User: A loop isoleucine sits at the heart of this site on Integron, from Bermanella marisrubri, with a strand and a helix of my 79-residue minibinder gathered around it.

Target: MFRESKLKHYLFLGLLVIAANKVCAESVPVMVGGYEELDACSTLAAITERMPLFSAPNASTKVVVTMEKGTYFVICDSAIGGWSGIVFGDDLSSCGLTSPIATRKPYGGECHSGWIKSEKIEIIAG

Starting binder: MTIKELLERIIELKFELVKKGNEVKLEMVFGPDGNDYVIAEILDEKKNFDVYRVFGFGDEKQFKEDLKELIEKLEEKLQ

Reply: That is the target's I80. All structures and binding changes here are computed from modelled interfaces, not measured.

User: Binder I39, on strand 2, has no steady target contact, and D66, on helix 2, rests against target I80. What affinity change is expected for I39T/D66Y?

Reply: A predicted increase, making this mutant the baseline for further edits. Y66 covers target I80 and G81, while T39 makes no lasting contact. A ring may suit this nonpolar patch better than a carboxylate, but the pose shifts and neither edit is isolated.

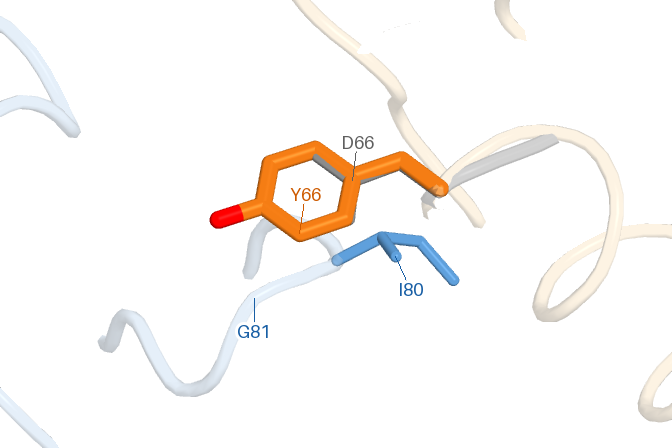
D66Y beside target I80 and G81, with the old side chain gray, the new one orange and target residues blue. Only one of the repeated predictions is pictured each time, with dashes for its possible hydrogen bonds; the discussion ignores those that don't recur across predictions.

User: E23, on binder strand 1, has no regular partner on the target. Could E23R cost some grip?

Reply: No, the predicted grip tightens, and E23R joins the baseline. R23 hydrogen-bonds to the backbone of target G34, probably because arginine offers reach and donor groups that glutamate lacks.

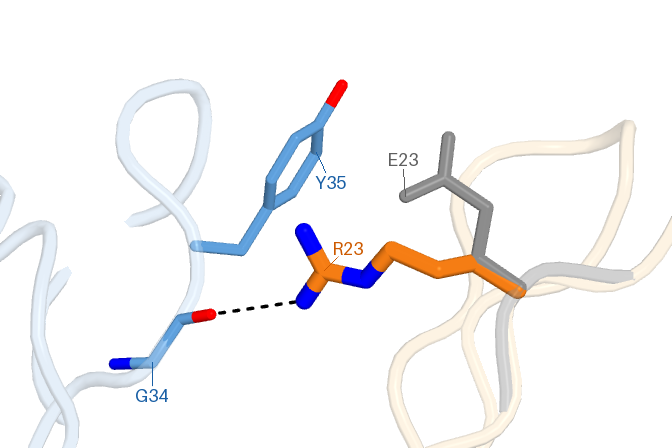
E23R beside target G34 and Y35.

User: R53, on strand 3, has a salt bridge to target D77 and a backbone hydrogen bond to I80. Binder Y66 covers target I80 and G81. Is R53Y/Y66K likely to harm binding?

Reply: Yes, likely severely, so the baseline stays. No reliable bound arrangement emerges. Losing the salt bridge, the ring at 66 or both could be responsible.

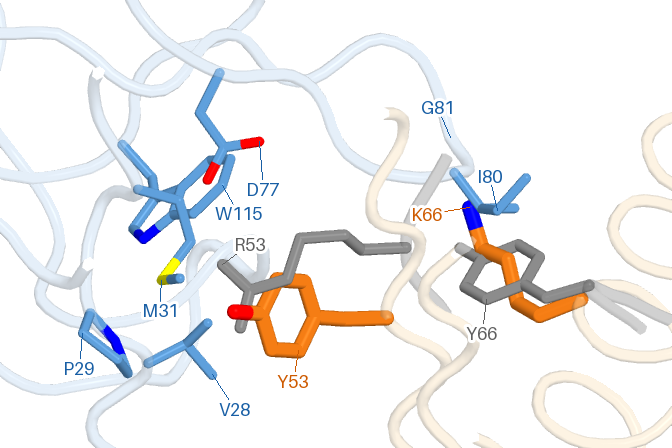
R53Y/Y66K among target residues including D77, I80 and G81.

User: E41, on strand 2, grazes target R104, and Y52, on strand 3, grazes target I80. Gain, loss or no change from E41H/Y52H?

Reply: A predicted loss, so neither is kept. H41 leans on target Y35, and H52 still only brushes I80. Binder R53 now lies near target R104, and those like charges may repel.

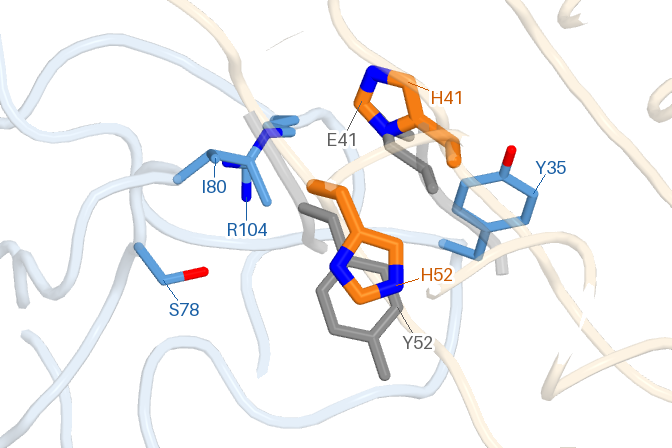
E41H/Y52H with target Y35, S78, I80 and R104.

User: In which direction does E41W alone push binding, given that glutamate's faint contact with target R104?

Reply: Sharply downward in the prediction, so it is dropped. W41 just skims target Y35, while binder L43 loses Y35 and binder V51 loses target R104. The bulky ring probably disturbs its neighbours' packing.

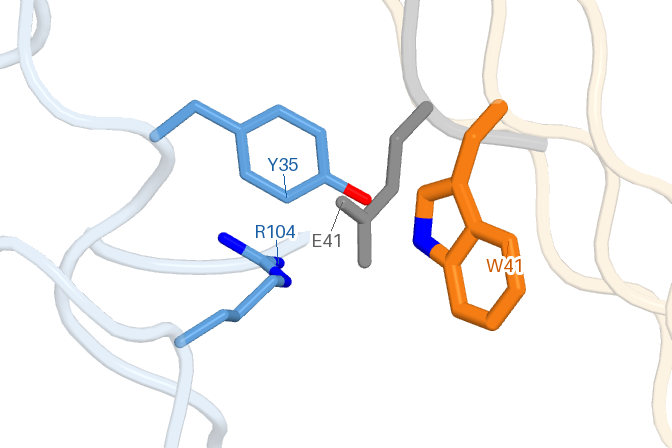
E41W with target Y35 and R104.

User: Can I order Y66Q, replacing the ring over target I80 and G81, without worrying about losing binding?

Reply: No, binding is predicted to drop, so Y66 stays. Q66 keeps target I80 but loses G81, suggesting that a broad ring spans this loop better.

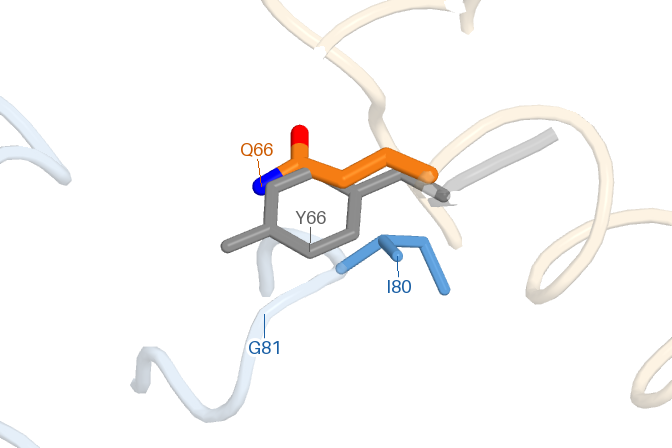
Y66Q beside target I80 and G81.

User: Binder E41 only brushes target R104, and K46, in a binder loop, has no steady contact. How is affinity expected to change with E41L/K46N?

Reply: It is expected to rise, and both edits enter the baseline. L41 lies against target R104, while N46 has no partner. Binder R23 gains a salt bridge to target E37, and binder F49 settles on target Y35 and L38, though binder K47 leaves Y35. Leucine may fit R104's hydrocarbon stem better than histidine or tryptophan, but K46N could contribute.

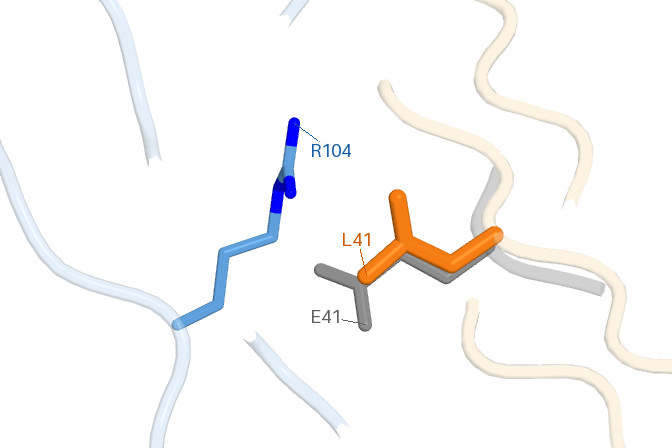
E41L beside target R104.

User: Binder R53 pairs with target D77 and contacts A79 and I80. E69, on helix 2, also touches I80. Could R53K/E69K weaken the hold?

Reply: Yes, the modelled hold loosens greatly, and the mutant is set aside with no dependable placement. Lysine may not reproduce arginine's geometry, or the charge reversal at 69 may be to blame.

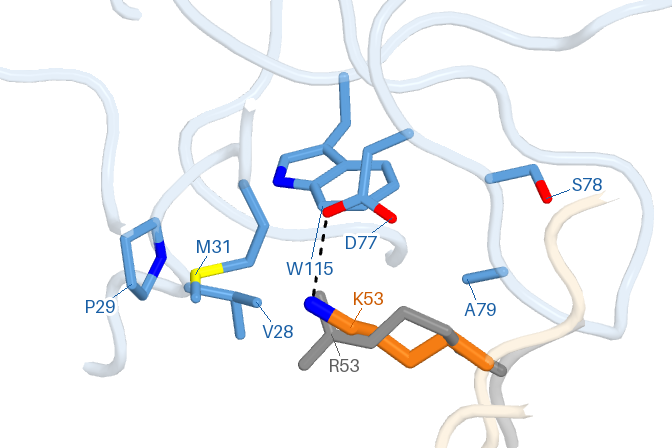
R53K among target residues including D77, A79 and W115.

User: L43, on strand 2, touches target Y35, and F55, on strand 3, nestles among target V28, P57 and A79. Is L43E/F55H likely to be harmful?

Reply: Yes, the predicted harm is large, so both are discarded. The complex is too uncertain to read contacts from, but both edits put polar groups where hydrophobic packing probably matters.

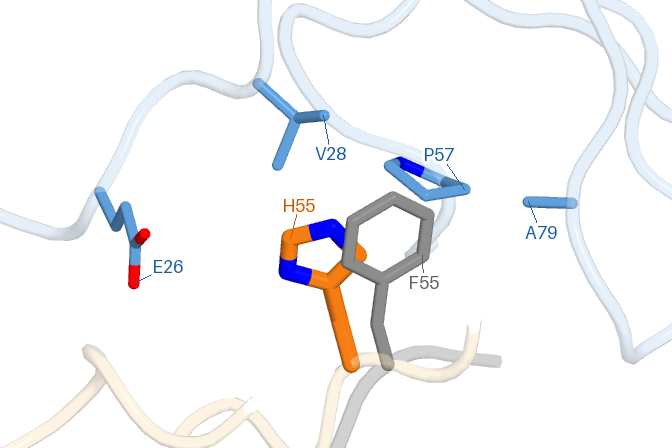
F55H with target E26, V28, P57 and A79.

User: And F55I alone, against the same target V28, P57 and A79: gain, loss or no change?

Reply: A computed loss, so F55 remains. I55 keeps only V28 of that group, apparently too short to fill the pocket. New hydrogen bonds from binder R53 to the target backbone at P29 and S78 do not compensate.

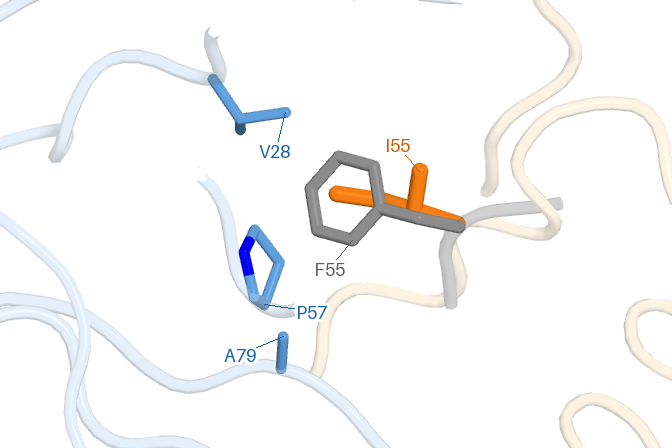
F55I with target V28, P57 and A79.

User: Which way does R53E/Y66K move binding? It replaces the partner of target D77 and the ring over I80 and G81.

Reply: Steeply downward, by prediction, leaving the baseline unchanged. No trustworthy pose appears. Glutamate would plausibly repel target D77, although Y66K again clouds the cause.

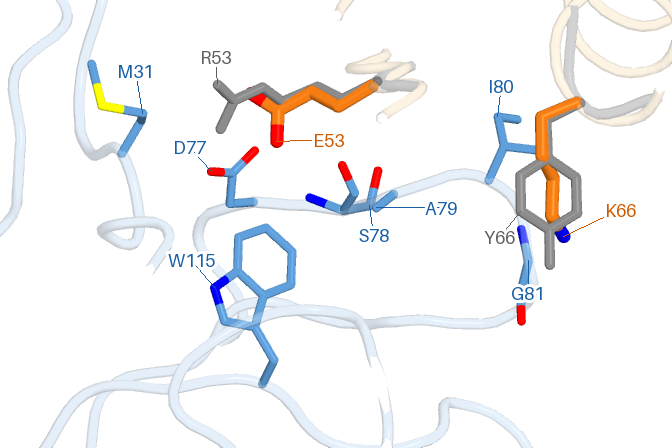
R53E/Y66K among target residues including D77, I80 and G81.

User: F57, in a binder loop, contacts target E26, V28, A56, P57 and N58. Is F57T safe to order?

Reply: No, predicted binding falls steeply, so F57 stays. The mutant cannot be placed with confidence. Threonine is probably too small and polar to replace so broad a contact.

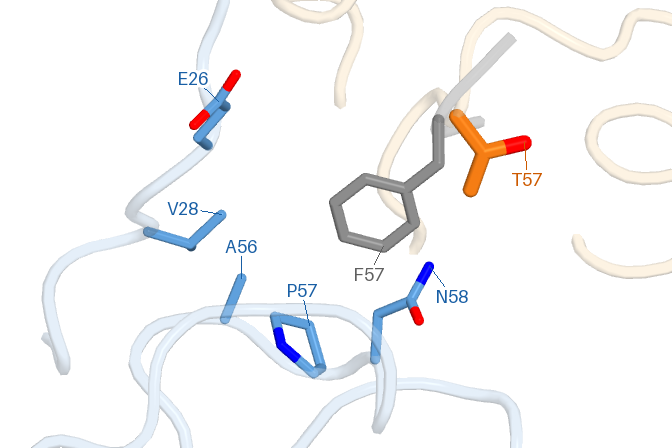
F57T with target E26, V28, A56, P57 and N58.

User: Binder L43 meets target Y35, and binder F55 meets target V28, P57 and A79. What should L43V/F55W do to affinity?

Reply: A large decrease is predicted, with no convincing bound structure, so neither carries forward. Tryptophan may overfill the pocket, valine may fall short of Y35, or both.

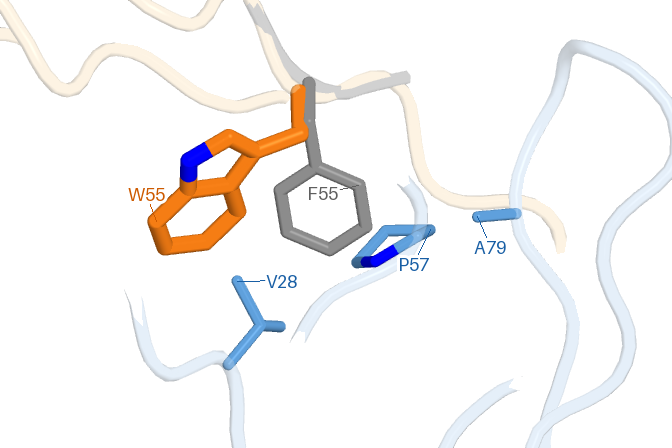
F55W with target V28, P57 and A79.

User: Could Y66I loosen the grip where the tyrosine lies across target I80 and G81?

Reply: Yes, the predicted grip is far weaker, and Y66 is retained. There is no reliable pose to inspect. Since glutamine also loses, the ring's shape seems to matter beyond hydrophobicity, and branched isoleucine may also suit the helix poorly.

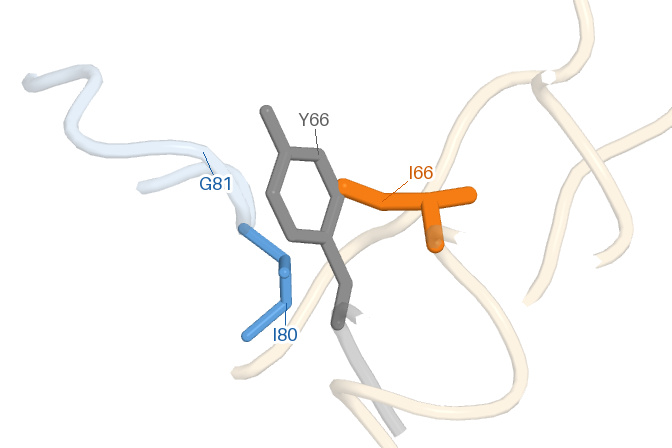
Y66I beside target I80 and G81.

User: A40, on strand 2, has no steady target contact, and K47, on strand 3, just reaches target E37 and L38. Is A40V/K47M likely to hurt?

Reply: No, it is predicted to help, and this mutant becomes the baseline. M47 packs against target E37 and L38, plausibly because its flexible, nonpolar chain suits the leucine and the glutamate's stem. V40 has no steady contact but might help within the binder, so the credit is unresolved.

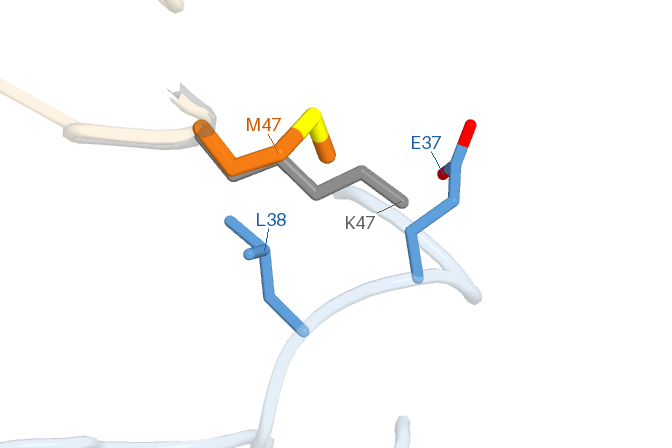
K47M beside target E37 and L38.

User: K25, on strand 1, lies on target Y35, and the binder's loop residue N35 brushes target E26. Does K25Q/N35Y bring a gain, a loss or no change?

Reply: A predicted loss, so it is not adopted. Q25 keeps target Y35 and hydrogen-bonds to the G34 backbone, while the binder's new tyrosine touches target A25. These contacts do not explain the drop.

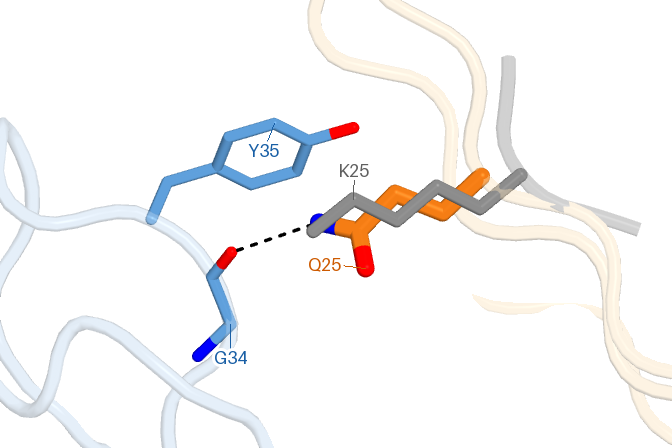
K25Q beside target G34 and Y35.

User: Which design comes out best?

Reply: The one carrying E23R/I39T/A40V/E41L/K46N/K47M/D66Y. It is predicted to bind far better than the starting binder, with a confidently modelled interface.

Final binder: MTIKELLERIIELKFELVKKGNRVKLEMVFGPDGNDYVTVLILDENMNFDVYRVFGFGDEKQFKEYLKELIEKLEEKLQ

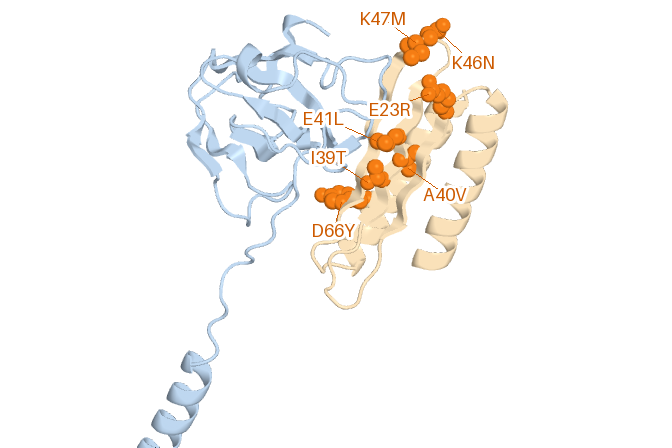
The final complex, with the target pale blue, the binder pale orange and side chains that differ from the start as orange spheres.

User: What does this target want from a binder?

Reply: The predictions favor aromatic rings at binder positions 55, 57 and 66, each supported by a single-edit mutant. Phenylalanine 55 fits among target V28, P57 and A79, phenylalanine 57 spans E26, V28 and A56 to N58, and tyrosine 66 covers I80 and G81. They also favor keeping binder R53 opposite target D77 and binder L43 on target Y35, though these change only alongside other edits.

Around the target's G34 to L38 loop, the favored design places arginine at binder position 23 for polar contacts and methionine at 47 for packing, with leucine at 41 against target R104. The evidence for M47 and L41 comes from paired edits.

The predictions argue against trading the key rings for smaller or non-aromatic side chains, putting tryptophan at 41, or assuming that an extra hydrogen bond means tighter binding.